The target was UPF0102 protein COB30_12190.

Target sequence (residues unprefixed): MVSPKKISGDLAEDAACTYLQSQGLMLIERNYLCKCGEIDLVMRQADCTVFVEVRFRKHSHYGSAAETVDWRKQKKLLATAARYLQQHSRAAKGPCRFDVMALSLKTPTRQNPEYHIDWIMDAFQA

Starting antibody Fv (heavy chain H:, light chain L:, each numbered sequentially): VH: QVQLQQPGTELVNPGASLKMSCKTSGYTFANYFMHWVKQTPGQGLEWIGAINPKNGETSYSQKFKGKATLTTDTSSSTAYMQLSSLTSEDSAVYYCARVQLMSLAYWGQGTSVTVSS VL: QIVLTQSPSSLAVSVGEKVTLSCKSSQSLFSDDTDFNYLAWYQQKSGRSPKLLLHWVGIQASGVPDRFTGSGSGTDFTLTISSVKAEDLAVYYCQQFLETPYTFGGGTKLEIK

The two are predicted to dock like this:
């Protein structure tokens, strides 16, 4: 049961993961899900646990509000991260942060999408 | 390294106002709420309020409405608290603290305020 | 507002003893939305600022020794120090962050014999 939006989101997540790995981050887990919510990527950079929200949009526009994670979603992401750390005590003893990966298509193609990637490190913790 | 730097001591006259600073480094200032906490001997810790540096929104404990005013200067990564109409009951140590996962993970060293009579 | 009551107000123990500190809340700190209880514990040594020990009941903060554990739910919460060390001399505070105004307990003073 895969919609066109689901396929596009999966491709963007794959590209984000590949990009972050090329920058030296290690993938720990994808699509962490609990009752509180979902985290798209859990990565590690040295001793830091990096929780990643991947955002996809078809077109890039200056100053898009779509790149901002609203407060209600931030609260759910924070609780979801707390659940993850409750289950992973070694990670809990180290630092953590939330990054946002905002991806948009450079040129739409059917086969091999290319993305403009905006990596927003340490994007929020309210 | 996350750091919150506060002035150590302030001696002030009754009836005056005092604006104290909390200068931050080692993180993206605008992305984290800043909390302020009062500590008096024997009274323990009291939450004063919090400010969202991104938009200036504040939340105050009812006890401190009209007493404390929270502001920020994002260009200098500094949070401020102003205390008005000071009395001897305002003599205390005042902390700024930054959250991590909604808990107060990083604290300044505190500003000790003494209101002389 | 939510009132937190800590007990005992003070105690003295020997190095190596197990210590259990209580925090009771006037209202449940549990959220159905997240299935979490919104309680943290802080340690404050004389002349220093508070230090976060545990948040979300039992999640240890960075740099916190394994001997510090947290448990409880609803209105009843416990901080346990499995084997007290001399450096654990401090006042321990619980704090709720479920709703504003955020509130602290009155503290438990731990002394080492």
């Amino acid at each position: 049961m895969v919609s066109p939006k689901k396929i596009s989101g999966d491709l963007a997540e794959d590209a984000a993961c590949t990009y972050l790995q090329s920058q030296g981050l290690m993938l720990i887990e994808r699509n962490y899900l609990c009752k509180c919510g979902e985290i798209d990527l859990v990565m590690r950079q040295a001793d830091c646990t990096v929780f990643v929200e991947v955002r996809f949009r078809k077109h890039s526009h200056y100053g898009s509000a779509a790149e901002t994670v609203d407060w209600r979603k931030q609260k759910k992401l924070l609780a979801t991260a707390a659940r993850y750390l409750q289950q992973h005590s070694r990670a809990a003893k180290g630092p953590c942060r939330f990054d946002v990966m905002a991806l948009s298509l450079k040129t739409p193609t059917r086969q091999n999408p290319e993305y403009h990637i905006d990596w927003i490190m340490d994007a929020f913790q309210a | 390294q996350v750091q919150l730097q506060q002035p150590g001591t302030e001696l002030v006259n009754p009836g005056a106002s005092l604006k104290m600073s909390c200068k931050t480094s080692g993180y993206t200032f605008a992305n984290y709420f800043m909390h302020w906490v009062k500590q008096t001997p024997g009274q323990g810790l009291e939450w004063i309020g919090a400010i969202n540096p991104k938009n200036g929104e504040t939340s105050y404990s009812q006890k401190f409405k009209g007493k404390a005013t929270l502001t920020t200067d994002t260009s200098s990564s500094t949070a401020y608290m102003q205390l008005s109409s000071l009395t001897s009951e305002d003599s205390a140590v005042y902390y700024c603290a930054r959250v991590q996962l909604m808990s107060l993970a990083y604290w300044g060293q505190g500003t000790s305020v003494t209101v002389s009579s | 507002q939510i009132v937190l009551t800590q007990s005992p107000s003070s105690l003295a123990v020997s190095v190596g003893e197990k210590v259990t500190l209580s925090c009771k809340s006037s209202q449940s700190l549990f959220s159905d939305d997240t299935d979490f209880n919104y309680l943290a514990w802080y340690q404050q040594k004389s002349g220093r600022s508070p230090k976060l020990l545990l948040h979300w009941v039992g999640i240890q903060a960075s740099g916190v020794p394994d001997r510090f554990t947290g448990s409880g739910s609803g209105t009843d919460f416990t901080l346990t120090i499995s084997s007290v060390k001399a450096e654990d001399l401090a006042v321990y505070y619980c704090q709720q962050f479920l709703e504003t105004p955020y509130t602290f307990g009155g503290g438990t003073k731990l002394e080492i014999k």

All structures and effects on binding described here were computed predictions, not laboratory measurements.

Introduced into the starting binder, L:I59T was a predicted setback for binding. In CDR-L2, the isoleucine had rested against A82 and Q86 on a target helix, whereas threonine only grazed these residues and L85. The smaller, more polar side chain probably covered the helix less well, and isoleucine was retained.

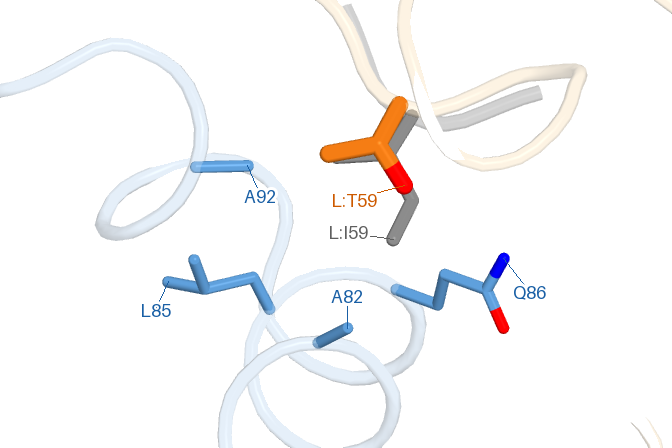
L:I59T is shown with the old side chain in gray, the new one in orange, and target residues A82, L85, Q86 and A92 in blue. The close-ups each come from a single predicted structure, whose polar contacts are dashed; some don't hold up in repeat predictions, and the text doesn't count them.

After L:D33L, the predicted affinity for the target was far lower than that of the starting design. This CDR-L1 aspartate had made only glancing contact with K35 and C36, and the mutant could not be placed reliably on the target. Such light contacts did not explain so large a loss, although an acidic side chain may have suited the nearby basic residues better than a hydrophobic one.

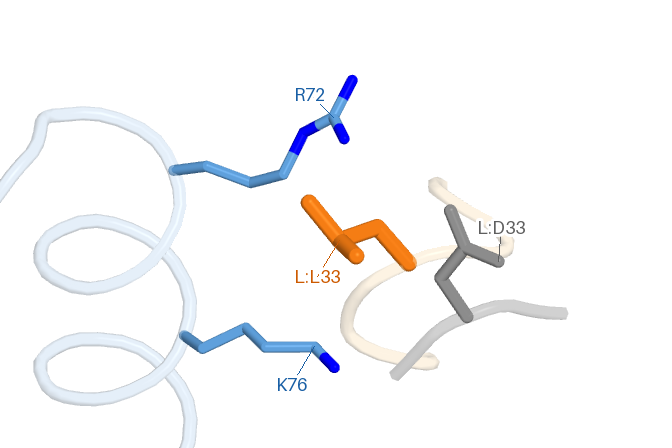
L:D33L is shown near target residues R72 and K76.

In the L:T100S mutant, the binder's modelled hold on the target was stronger. Neither threonine nor serine at this CDR-L3 position touched the target consistently. The gains appeared in the heavy chain, where H:F33 formed a backbone hydrogen bond with Q125, H:K54 bonded to the backbone of A123, and H:V99 settled against Q125. Removing a methyl group may therefore have acted indirectly, by letting neighbouring loops adjust. This mutant became the best design so far.

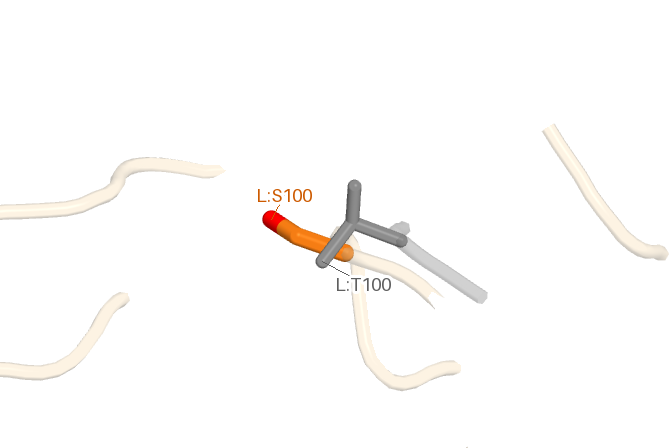
L:T100S is shown with no target residue near enough to be drawn.

If tested, H:K54L+L:A61Y was expected to come out about level with the best design so far. Leucine in CDR-H2 gave up the lysine's hydrogen bond to A123, and tyrosine in CDR-L2 did not keep the alanine's faint contact with K93. The H:F33 backbone bond also disappeared, as did the packing of H:V99 against A126 and H:L101 against F98. The contacts did not reveal why these losses cost so little. Neither mutation was kept.

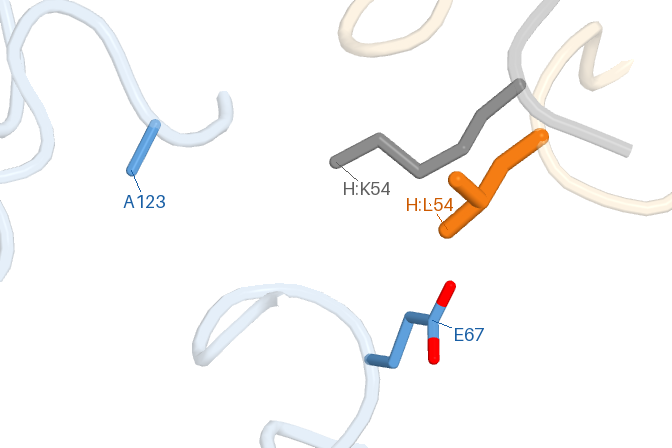
H:K54L is shown with target residues E67 and A123.

With H:V99I+L:T34I applied, binding was predicted to be greatly reduced. H:V99 in CDR-H3 had lain against Q125 and A126, while L:T34 in CDR-L1 had fitted against C36 and A79 and bonded to R83 through its backbone. No dependable bound arrangement emerged for the mutant. The larger isoleucine may have crowded either site, but the two mutations could not be judged separately, and both were dropped.

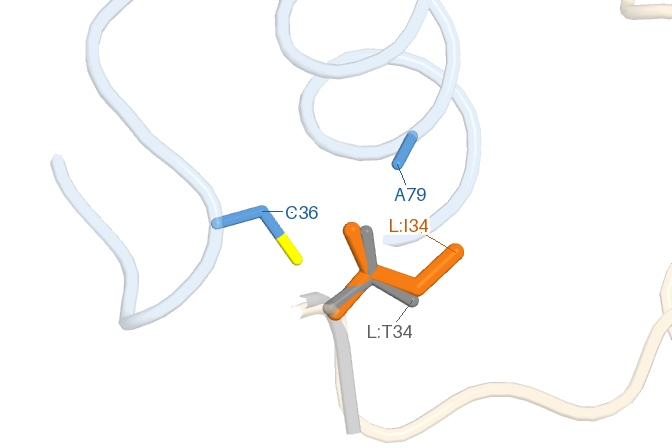
L:T34I is shown with target residues C36 and A79.

Introduced into the best design so far, L:D35S was a large setback for predicted binding. The CDR-L1 aspartate had packed against K35 and formed a salt bridge with it, while its backbone hydrogen-bonded to R83. Serine merely brushed both residues, and heavy-chain contacts around Q125 and A126 also shifted. The loss suggested that this basic patch favored a carboxylate, which a short, neutral hydroxyl could not replace.

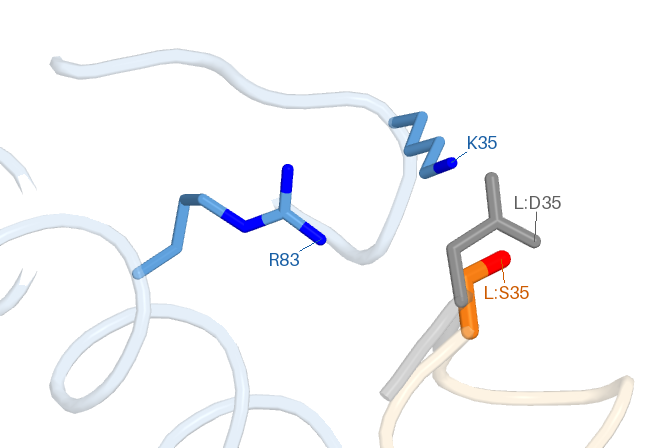
L:D35S is shown with target residues K35 and R83.

After L:D33E, the computed affinity was about the same. Glutamate skimmed K35 and C36 much as aspartate had, although a faint contact with K76 and some packing by H:V99 and L:F36 were lost. Set beside the leucine mutant, this suggested that charge or polarity mattered more here than exact length. Aspartate stayed.

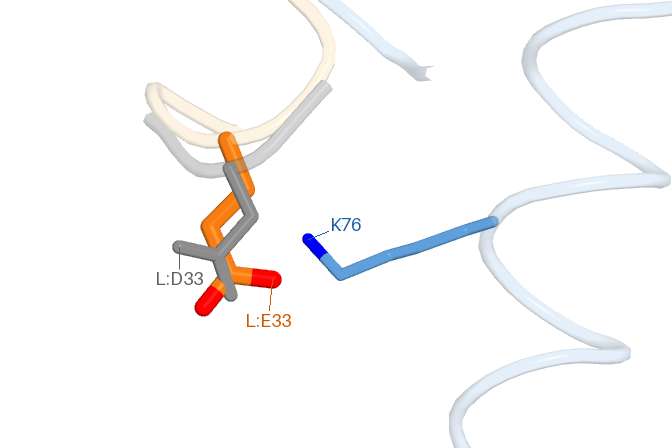
L:D33E is shown beside target residue K76.

In the H:N31S mutant, the binder's predicted hold on the target was stronger. The CDR-H1 asparagine had bonded to the backbone of D122 and leaned against A123. Serine hydrogen-bonded to the backbones of both and preserved the main-chain bond with Q125. Nearby, H:T28 gained packing and a hydrogen bond with D122, and farther away L:Q60 gained packing against K93. The smaller residue plausibly let the loop sit closer to the target's C-terminal segment. H:N31S joined L:T100S in the best design so far.

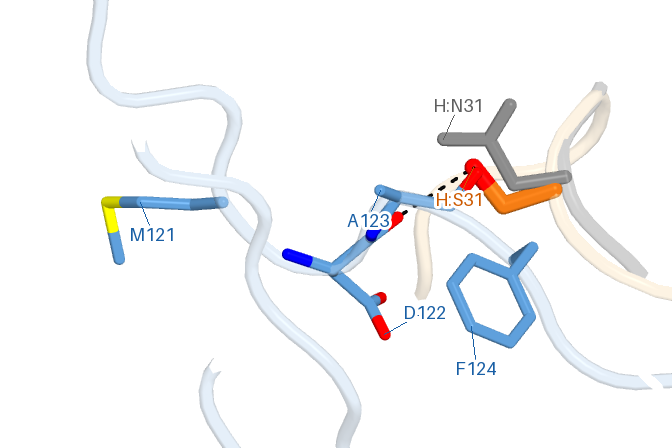
H:N31S is shown with target residues M121, D122, A123 and F124.

In a test, L:Y38L+L:S62L would have been expected to finish roughly level with the best design so far. L:Y38 in CDR-L1 had scarcely reached A79, and leucine there made no lasting contact. In CDR-L2, the hydrogen bond from L:S62 to the K93 backbone gave way to leucine packing against G94. Gains elsewhere, including a salt bridge from L:D35 to R83, may have offset losses such as the L:T34 backbone bond to R83. The pair was not carried forward.

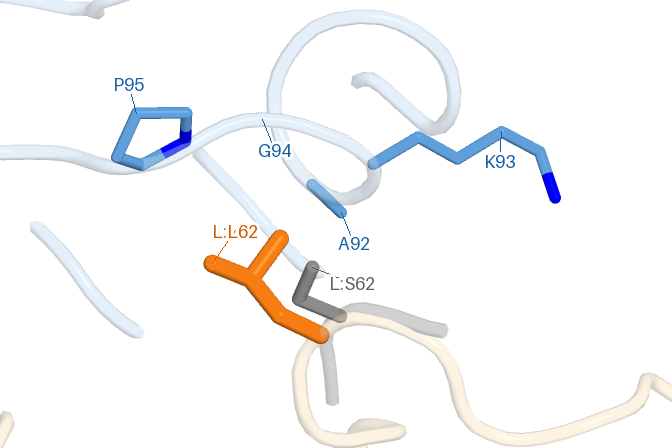
L:S62L is shown with target residues A92, K93, G94 and P95.

With L:W56L applied, modelled binding was reduced. The CDR-L2 tryptophan had covered A79 and A82, whereas leucine only just reached A82. The heavy chain also lost contacts with L78, C96 and Q125. Alanines leave a shallow surface on a helix, which a broad indole ring probably covered better than a branched aliphatic group. Tryptophan was retained.

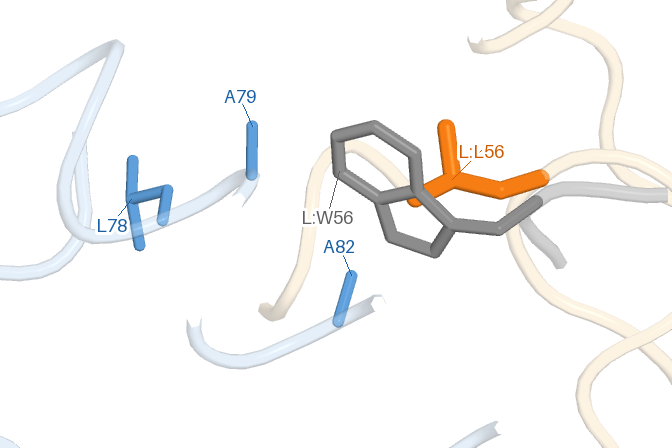
L:W56L is shown with target residues L78, A79 and A82.

Introduced together, H:S31N+L:Q60P were a predicted setback for binding. Restoring asparagine removed serine's bond to the A123 backbone, and H:T28 lost its grip on D122. In CDR-L2, proline abandoned the glutamine's hydrogen bond and packing with K93 for a marginal contact with A92. The earlier comparison of asparagine and serine suggested that the reversion contributed, but the proline's share remained unknown. Both were discarded.

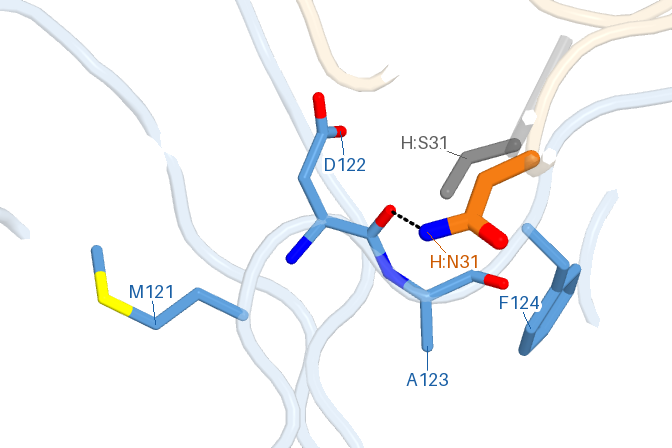
H:S31N is shown with target residues M121, D122, A123 and F124.

After H:Y32H+L:I59Q, the predicted affinity was lower. Histidine in CDR-H1 preserved the tyrosine's hydrogen bond to D122 and its packing against D122 and Q125. Glutamine in CDR-L2 lay against L85 instead of A82 and Q86. Meanwhile, backbone bonds from H:F33 and H:L101 to Q125, and from H:M102 to A126, vanished. A cost for polarity at L:I59 would have agreed with the threonine mutant, but neither mutation was tried alone, and neither was kept.

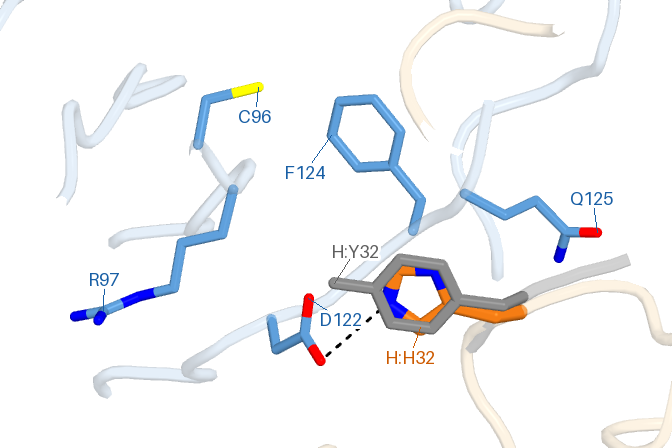
H:Y32H is shown with target residues C96, R97, D122, F124 and Q125.

In the L:D33E mutant, now made on the design carrying H:N31S, the binder's computed hold was essentially unchanged. Both acids lightly touched K35 and C36, and the longer glutamate also brushed R72 and K76 without forming a steady salt bridge. The two again appeared interchangeable, and aspartate remained.

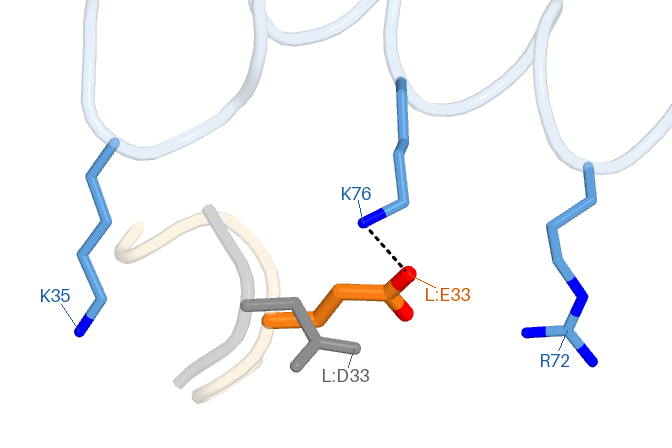
L:D33E is shown with target residues K35, R72 and K76.

If tested, H:S31G was expected to come out about even with the best design so far. Glycine lost serine's side-chain bonds to D122 and A123 but kept the main-chain bond with Q125, and H:T28 added a backbone bond to D122. Serine's advantage over asparagine therefore seemed to owe more to its small size than to its hydroxyl. Serine was left in place.

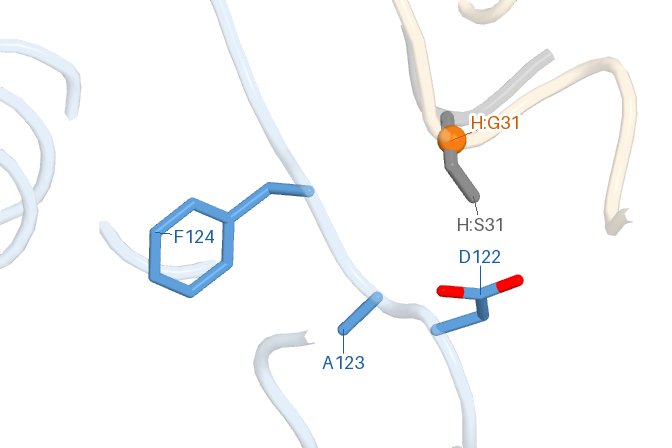
H:S31G is shown with target residues D122, A123 and F124.

With H:F33V+H:Q100T applied, binding was predicted to be maintained. Valine in CDR-H1 lost the phenylalanine's contact with W71, yet still met A126 and bonded to Q125 through its backbone. Threonine in CDR-H3 only grazed C96, against which glutamine had packed. Neither the aromatic ring nor the glutamine appeared essential in this combination, but the pair offered no gain and was set aside.

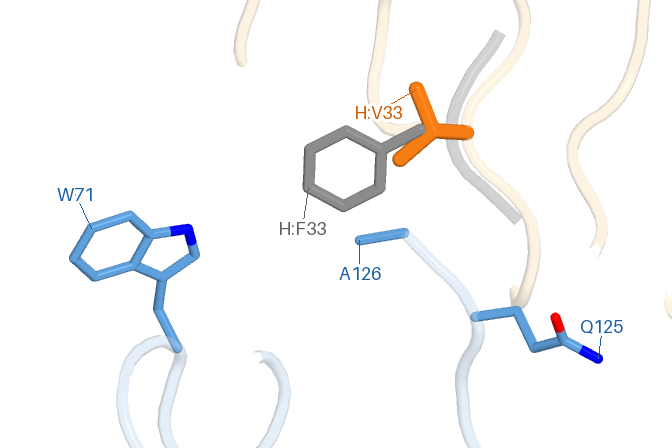
H:F33V is shown with target residues W71, Q125 and A126.

Introduced into the best design so far, H:Q100L+L:F36Q was a predicted improvement for binding. Leucine in CDR-H3 loosened the contact with C96. In CDR-L1, phenylalanine had spread over A79, A82, R83 and Q86, whereas glutamine tucked against C36 and A79 and hydrogen-bonded to Q86 and the A79 backbone. The backbones of L:D33 and L:W56 gained bonds to K76 and Q86, respectively. L:T34 lost its bond to R83, and the L:D35 salt bridge moved from K35 to R83. The new polar network offered a plausible explanation, although neither mutation could be credited alone. Both were kept.

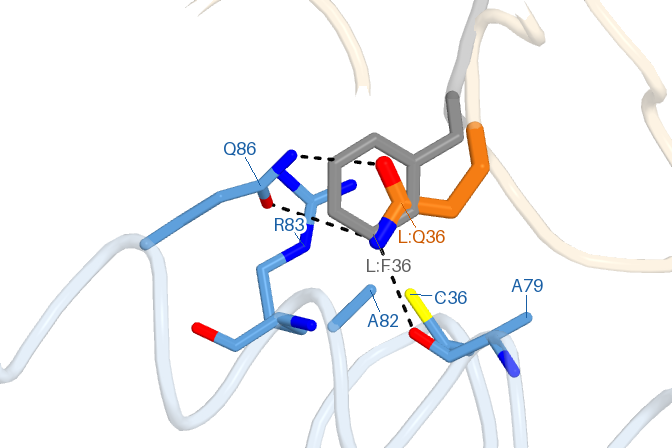
L:F36Q is shown with target residues C36, A79, A82, R83 and Q86.

The best design overall thus carried H:N31S+H:Q100L+L:F36Q+L:T100S. It was predicted to bind far better than the starting design, and its interface was modelled with confidence.

Final sequence: VH: QVQLQQPGTELVNPGASLKMSCKTSGYTFASYFMHWVKQTPGQGLEWIGAINPKNGETSYSQKFKGKATLTTDTSSSTAYMQLSSLTSEDSAVYYCARVLLMSLAYWGQGTSVTVSS VL: QIVLTQSPSSLAVSVGEKVTLSCKSSQSLFSDDTDQNYLAWYQQKSGRSPKLLLHWVGIQASGVPDRFTGSGSGTDFTLTISSVKAEDLAVYYCQQFLESPYTFGGGTKLEIK

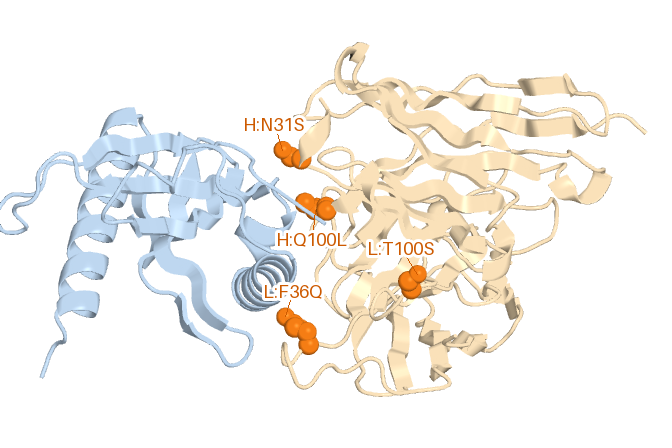
The whole final complex is shown with the target in pale blue, the binder in pale orange, and side chains that differ from the start as orange spheres.

The predictions favored a heavy chain that gripped the target's C-terminal segment, D122 to A126, largely through backbone hydrogen bonds, here from H:S31, H:F33, H:L101 and H:M102. A small residue, serine or glycine, suited H:31. The hydroxyl-bearing H:T28 and H:Y32 engaged D122, and the compact H:V99 met Q125 and A126. Hydrophobic side chains covered the adjoining surface, with H:L101 against C96 and F98 and H:M102 against L78.

Along the target helix, the predictions favored a broad aromatic residue at L:56 and a hydrophobic one at L:59. Beside the basic residues K35, K76 and R83, they favored aspartate at L:35 and either acid at L:33. K93 was held by the polar L:Q60 and L:S62 and the acidic L:D66, although none of these was varied alone. Glutamine at L:36 was favored in company with leucine at H:100, and serine at L:100 helped without any steady contact of its own.

The changes to avoid, according to the predictions, were removing either of those CDR-L1 acids, shrinking L:W56 or L:I59, and enlarging H:V99 and L:T34 together. The pairs H:S31N+L:Q60P and H:Y32H+L:I59Q were also disfavored. Direct contact was an incomplete guide throughout, since some hydrogen bonds could be lost at little predicted cost, while a residue that hardly reached the target could matter greatly.